# Tuning a minibinder against a Streptomyces PadR regulator

The target is a PadR family transcriptional regulator from an unclassified Streptomyces.

Target sequence: MSGLRMTPQTEAVLKEMLQKPTQAHYGLTLGQAVDLRSGTIHPIMARLERAGILESFWEDPEEHAAAQPSRPRRRYYKFTTNGAEQARVAIADAYSRRSRRLGTKLAPSPSPGQ

Starting binder: EEEEEEEEELEEAIEVLQLLLQVMMELMRLIRENADDGSNSNIIASLTARLRSYMRRYRRYYRRFFRQ

Modelled complex:
């Protein structure tokens, strides 16, 4: 995953989407859920799309036409075929990296031969 | 302060294990789905190998963090 950088904000976005990994997500709703502004959430979504973790599409015209009250057409994001797996592994790797830095402190080394 | 660091690290370890479990559960679902079709032996073998790889990673991480 050469182009993906796991920042705390990116991790938060992925964890929110992973609560419902088969659904399409709207950027504004995601930003509200993880307390990120539009200027931060949209670059994150673009990076995830470039990495092949997400894909995006416009709201169905019939869904838009039926909306009450009327609102602008929405851009949705969903995990690609292997995107949810990639996201879960990326989060686990980020935690493992942090844990290795602190591991000696919390998990005393046993004698050799265990 | 030390107690807070230990609690935070425990929470992260649990999340790692939960994320790996979620990957494994999805792979098991896909194996079951393809077994119902009956013609997908190569796909099932590939999914099974991936599942076993994640199972080994889960067990190794669990043992490292929750020593026996």

All structures and effects on binding here come from computation, not experiment.

## The helical face around target R88 and Y95

Round 1. Binder E12 packs on target Y95 and pairs with R98, binder R57 pairs with target D93, E9 grazes target S99, and F65 has no steady partner. Is the E9->Q, E12->V, R57->K, F65->L variant predicted to bind less well than its parent, the best design so far?

Prediction: No, about as well, so the parent stays. In a shifted pose both salt bridges disappear, perhaps offset by V12 retaining target Y95 and Q9 hydrogen-bonding to the target R100 backbone.

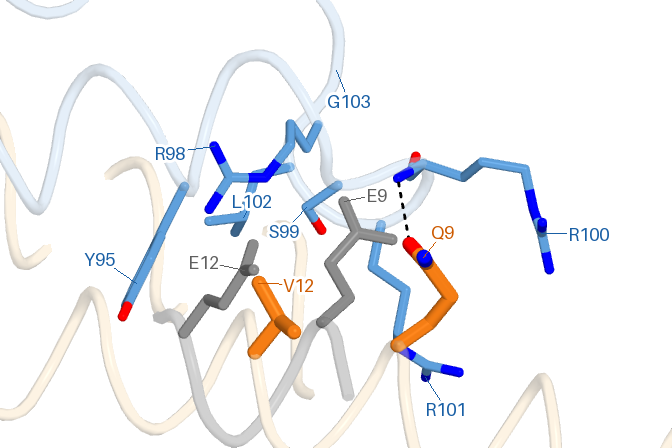
E9->Q and E12->V near target Y95, R98 and R100, with old side chains gray, new ones orange and target residues blue. These views use one predicted model apiece and draw its polar contacts as dashes; the text goes by what most predictions agree on, which may be fewer bonds.

Round 2. Binder L19 rests on target R88, I91 and A92, while binder Y54 hydrogen-bonds to target E85 and covers V89. With E12->F, L19->E, Y54->D and F65->Y, would modelled binding stay the same?

Prediction: No, it would fall sharply, with no reliable pose. Charge at binder 19 and an acid facing target E85 are plausible causes.

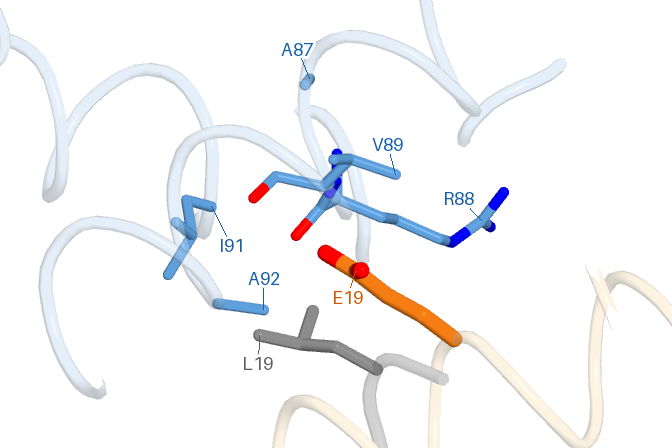
L19->E on the parent's pose, beside target R88, I91 and A92.

Round 3. Binder R50 forms a salt bridge with target E85. Do L19->Q and R50->N strengthen or weaken the predicted complex?

Prediction: They weaken it greatly, leaving the placement uncertain. Glutamine probably suits leucine's greasy patch poorly, and asparagine cannot form the salt bridge.

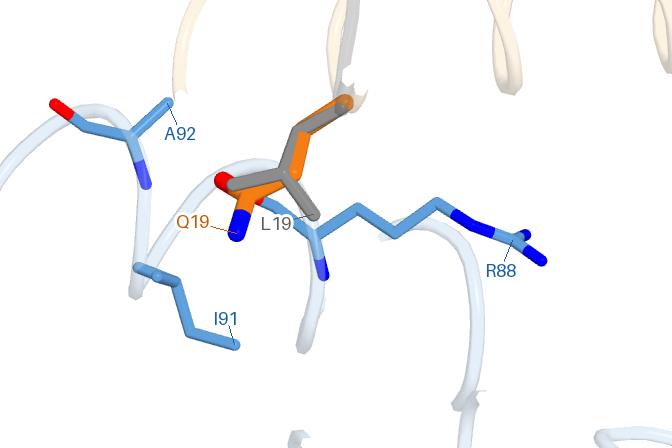
L19->Q on the parent's pose, with target R88, I91 and A92.

Round 4. Binder E12 and L19 contact target Y95 and I91, respectively. Is the E12->Q, L19->Y variant a stronger or weaker predicted binder?

Prediction: Much weaker, without a trustworthy pose. Tyrosine may be too bulky for leucine's place.

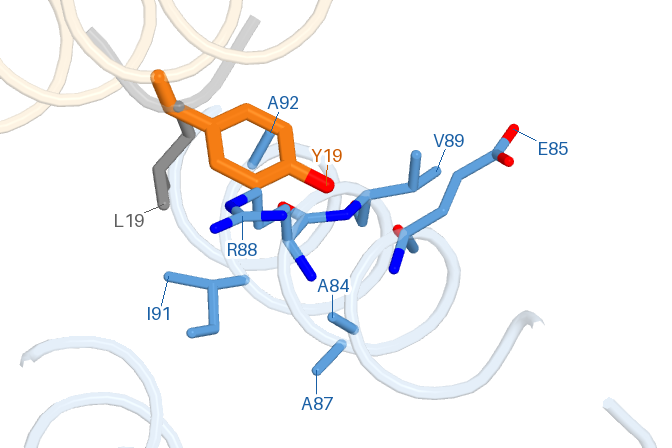
L19->Y on the parent's pose, near target R88, I91 and A92.

Round 5. Binder E15 pairs with target K15 and hydrogen-bonds to Y95. Which way does predicted affinity move with E15->W and Y54->R?

Prediction: Steeply downward, and no clear pose emerges. Arginine could complement target E85, but may not replace the ring's packing on V89.

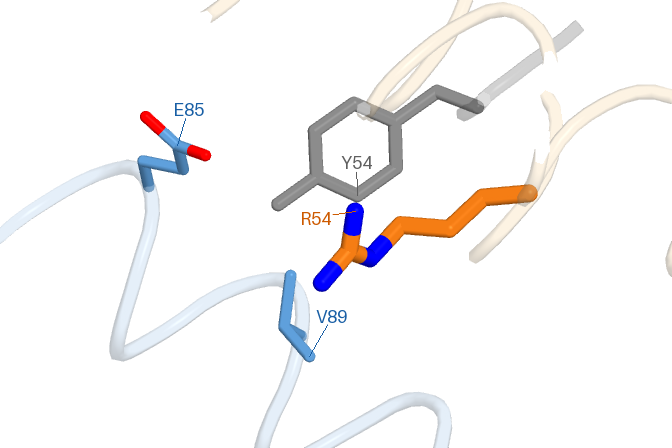
Y54->R on the parent's pose, facing target E85 and V89.

Round 6. Binder R50 and Y54 share target E85, while binder R67 skims target P110 and Q114. Is the E15->L, R50->W, Y54->R, R67->F variant expected to bind less well?

Prediction: Yes, far less well, with no dependable pose. Replacing both partners of target E85 may be responsible.

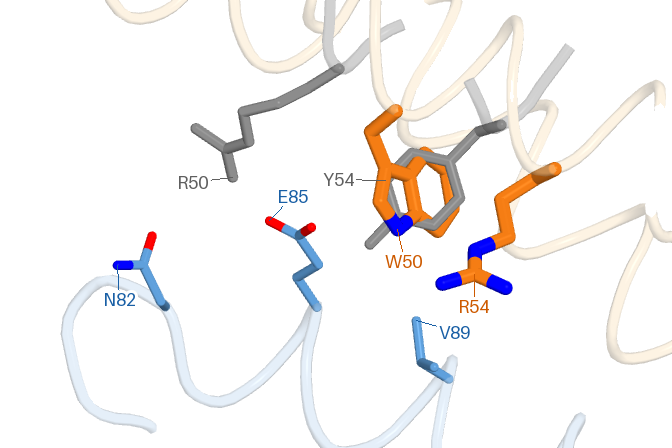
R50->W and Y54->R on the parent's pose, near target N82, E85 and V89.

Round 7. Binder Y61 only brushes target S96. With L19->P, Y54->H, Y61->R and R67->A, would computed binding stay the same?

Prediction: No, it would drop heavily, and the pose is unresolved. Proline probably disrupts the binder's first helix, though the other mutations may contribute.

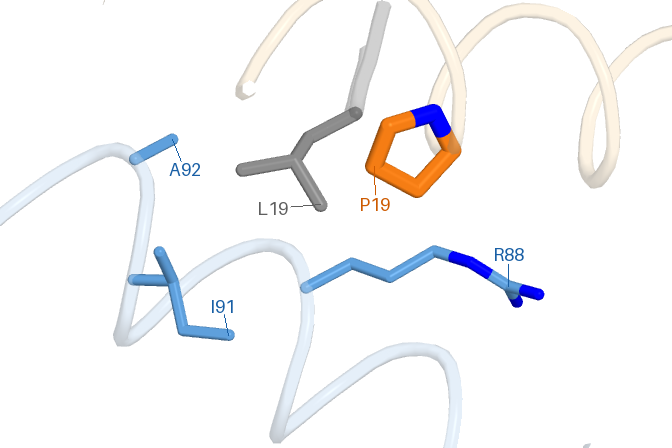
L19->P on the parent's pose, against target R88, I91 and A92.

Round 8. Binder V16 lies on target A92 and Y95, binder V23 on target E85 and R88, and E6 has no steady partner. Do E6->R, E15->H, V16->A and V23->I strengthen or weaken the modelled complex?

Prediction: They weaken it severely, giving no credible pose. Three contact positions change together, so blame cannot be assigned.

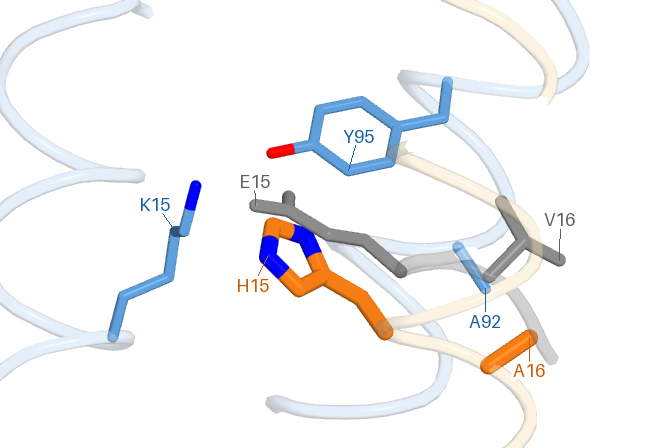
V16->A and E15->H on the parent's pose, with target K15, A92 and Y95.

Round 9. Binder E5 makes no lasting contact, and E9 hardly reaches target S99. Is the E5->F, E9->I variant a stronger or weaker predicted binder?

Prediction: Far weaker, with its placement unclear. The parent's sparse contacts here do not explain this.

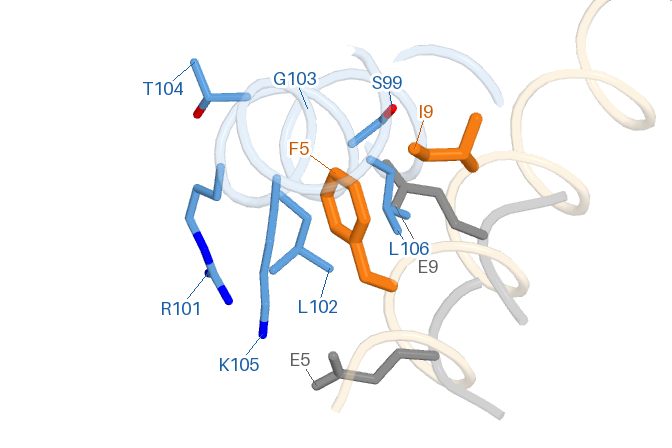
E5->F and E9->I on the parent's pose, near target S99 and R101 through L106.

Round 10. Binder E12 pairs with target R98, and L19 sits against target I91. Which way does expected affinity move with E12->H and L19->F?

Prediction: Far downward, with no reliable pose. Phenylalanine is hydrophobic too, so shape may matter at binder 19, although the acid at 12 is also lost.

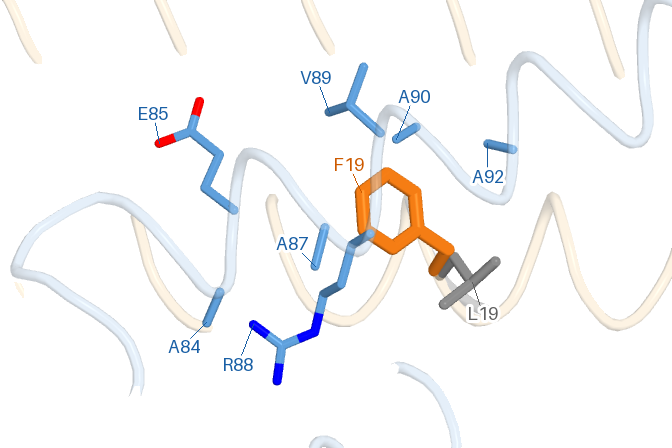
L19->F on the parent's pose, beside target R88, V89 and A92.

Round 11. Binder V23 packs on target E85 and R88. Is the E5->M, V23->T variant predicted to bind less well?

Prediction: Yes, much less well, and no convincing pose is found. Threonine resembles valine in shape, so its polarity may hurt, but M5 could also matter.

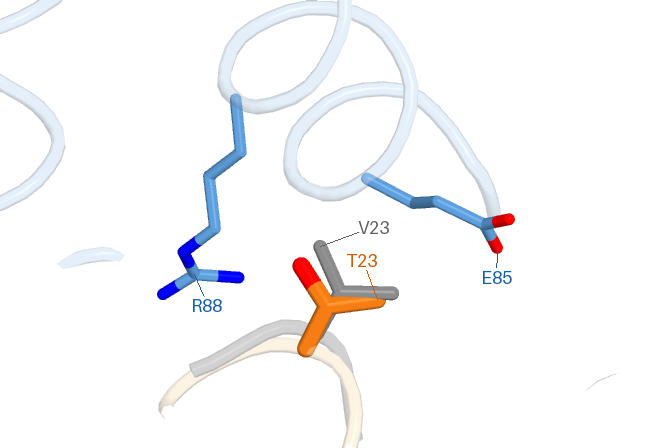
V23->T on the parent's pose, with target E85 and R88.

## The target's helix end and tail

Round 12. Neither binder E5 nor R64 steadily touches the target. With E5->D and R64->L, would modelled binding stay the same?

Prediction: No, it would rise greatly, and this becomes the parent. L64 packs on target S96, S99 and R100, while D5 remains free. The pose shifts: binder L10 gains target L106 and E9 hydrogen-bonds to target Y95, which binder E15 releases. Leucine plausibly suits this arginine-rich stretch better than another positive charge, though its effect is not isolated.

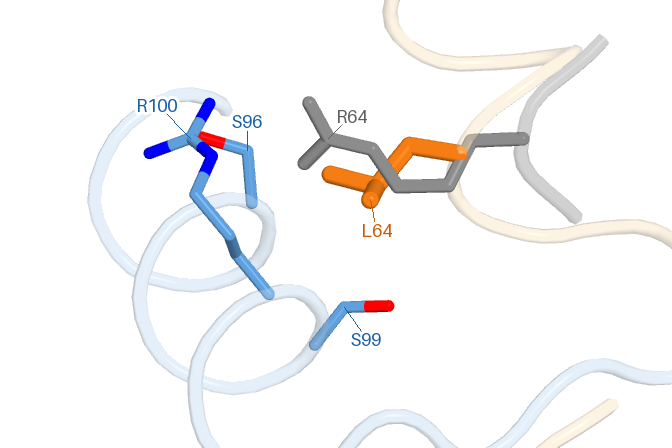
R64->L with target S96, S99 and R100, the old binder laid onto the new pose.

Round 13. Binder E6 grazes target L106, and binder E15 pairs with target K15. Do E6->Q and E15->W strengthen or weaken the predicted complex?

Prediction: Neither, so the parent stays. W15 packs on target K15 and I91, perhaps compensating for the salt bridge and some lost tail contacts. This points toward Y54->R as round 5's problem, although the parent differs.

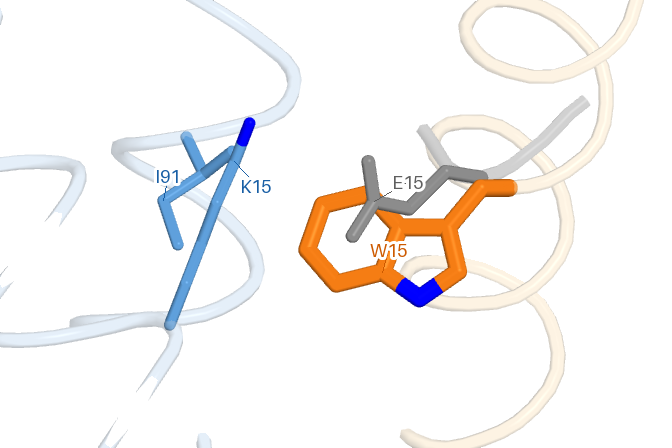
E15->W beside target K15 and I91.

Round 14. Binder E9 hydrogen-bonds to target Y95, and binder R57 pairs with target D93. Is the E9->D, R57->I variant a stronger or weaker predicted binder?

Prediction: Much weaker. It docks differently, with D9 pairing with target R101 and I57 on target L106, A107 and P108. These new contacts apparently cannot replace the old arrangement.

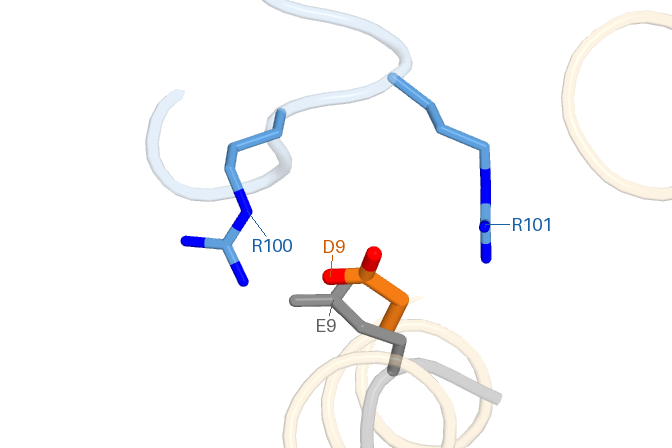
E9->D near target R100 and R101, the old binder laid onto the new pose.

## The central patch and its margins

Round 15. Binder E15 contacts target K15, V16 target A92 and Y95, and R57 target D93, while binder R60 has no steady partner. Which way does predicted affinity move with E15->V, V16->A, R57->K and R60->E?

Prediction: Upward, making this the parent. V15 packs on target Y95, A16 and K57 keep their predecessors' partners, and E60 skims target R100. Binder E9 leaves target Y95 for L102 and T104. Small nonpolar side chains may fit the target's tyrosine better, but no single mutation can take the credit.

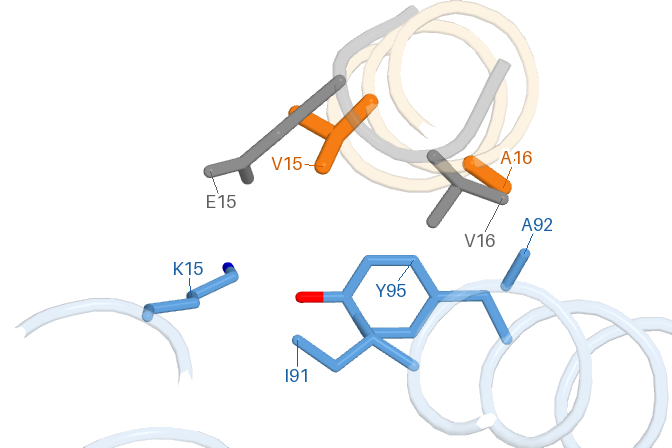
V16->A and E15->V among target K15, I91, A92 and Y95.

Round 16. Binder E8 and L30 lack steady partners. Is the E8->R, L30->R variant expected to bind less well?

Prediction: No, about as well, and the parent stays. R30 hydrogen-bonds to target N82, while R8 approaches the like-charged target R98. The effects may cancel.

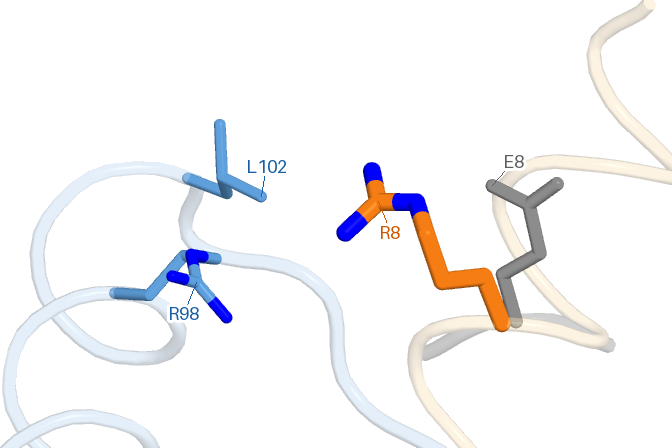
E8->R near target R98 and L102.

Round 17. Binder M25 and S53 make no lasting target contact. With M25->K and S53->A, would computed binding stay the same?

Prediction: Yes, so neither is kept. K25 just reaches target Q114 and A53 stays free, suggesting both positions are peripheral.

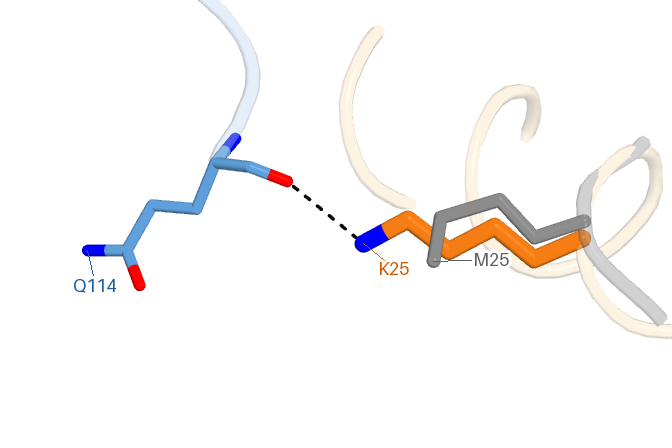
M25->K near target Q114.

Round 18. Binder L19 packs on target R88 and I91, and binder Y54 engages target E85 and V89. Do L19->F and Y54->F strengthen or weaken the modelled complex?

Prediction: They weaken it greatly, leaving no trustworthy pose. Crowding at 19, loss of the hydroxyl at 54, or both could explain this.

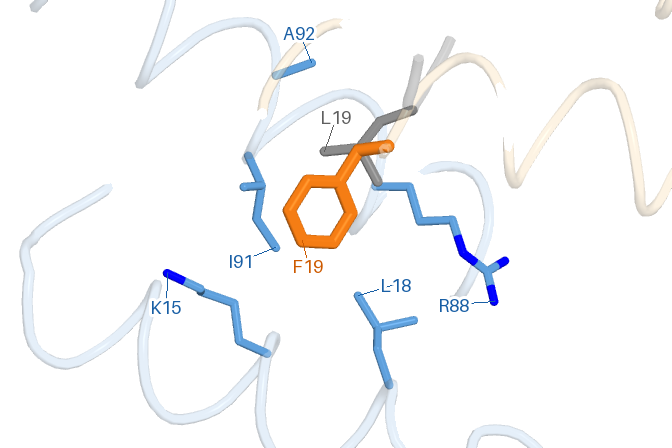
L19->F among target K15, L18, R88, I91 and A92.

Round 19. Binder E12 pairs with target R98, V15 rests on target Y95, V23 on target E85 and R88, and L64 on target S96, S99 and R100. Is the E12->H, V15->Q, V23->A, L64->F variant a stronger or weaker predicted binder?

Prediction: Far weaker. Q15 hydrogen-bonds to target Y95, but H12 lacks the salt bridge, A23 scarcely reaches the target, and F64 loses target S96 and a backbone hydrogen bond to K105. These losses probably add up.

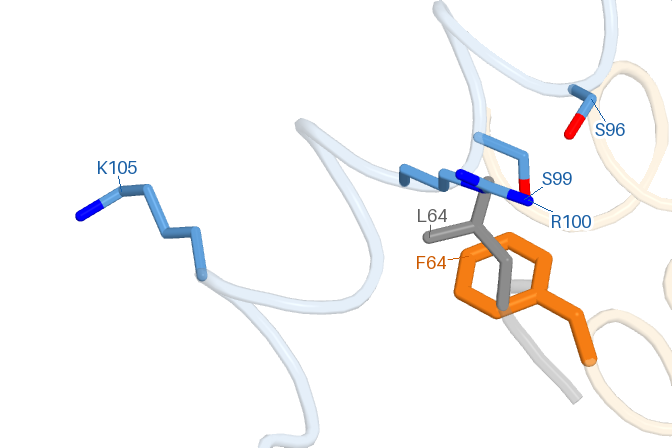
L64->F with target S96, S99, R100 and K105.

## What this target wants

The best design comes from round 15 and carries E5->D, E15->V, V16->A, R57->K, R60->E and R64->L. It is predicted to bind far better than the start.

Final binder: EEEEDEEEELEEAIVALQLLLQVMMELMRLIRENADDGSNSNIIASLTARLRSYMRKYREYYRLFFRQ

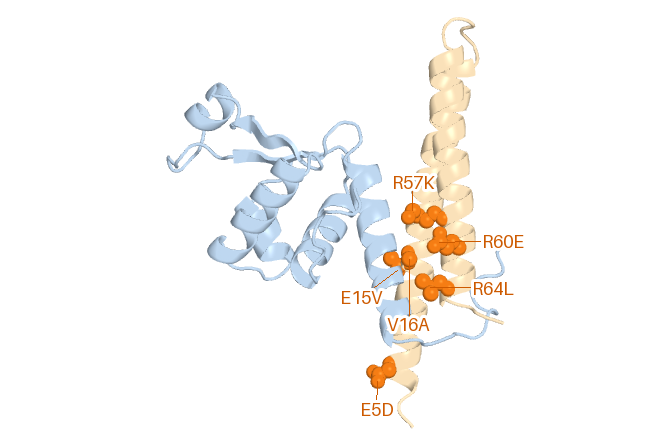
The final complex, with the target pale blue, the binder pale orange and mutated side chains as orange spheres.

The predictions favor compact nonpolar side chains along the target helix: binder V15 and A16 at target Y95, L19 at R88 and I91, V23 at E85 and R88, and L64 at S96, S99 and R100. Binder F65 and F66 extend the packing toward the target's tail.

Polar partners complete the favored interface: binder R50 and Y54 for target E85, Q22 for R88, K57 and Y61 for D93, E12 for R98, and E9 for T104. Binder position 15 tolerates some variety, and 8, 25, 30 and 53 appear to matter little.

The predictions argue against replacing binder L19, V23, R50 or Y54, and against hydrophobic substitutions at 5. Every such variant fares much worse, though each carries other mutations too.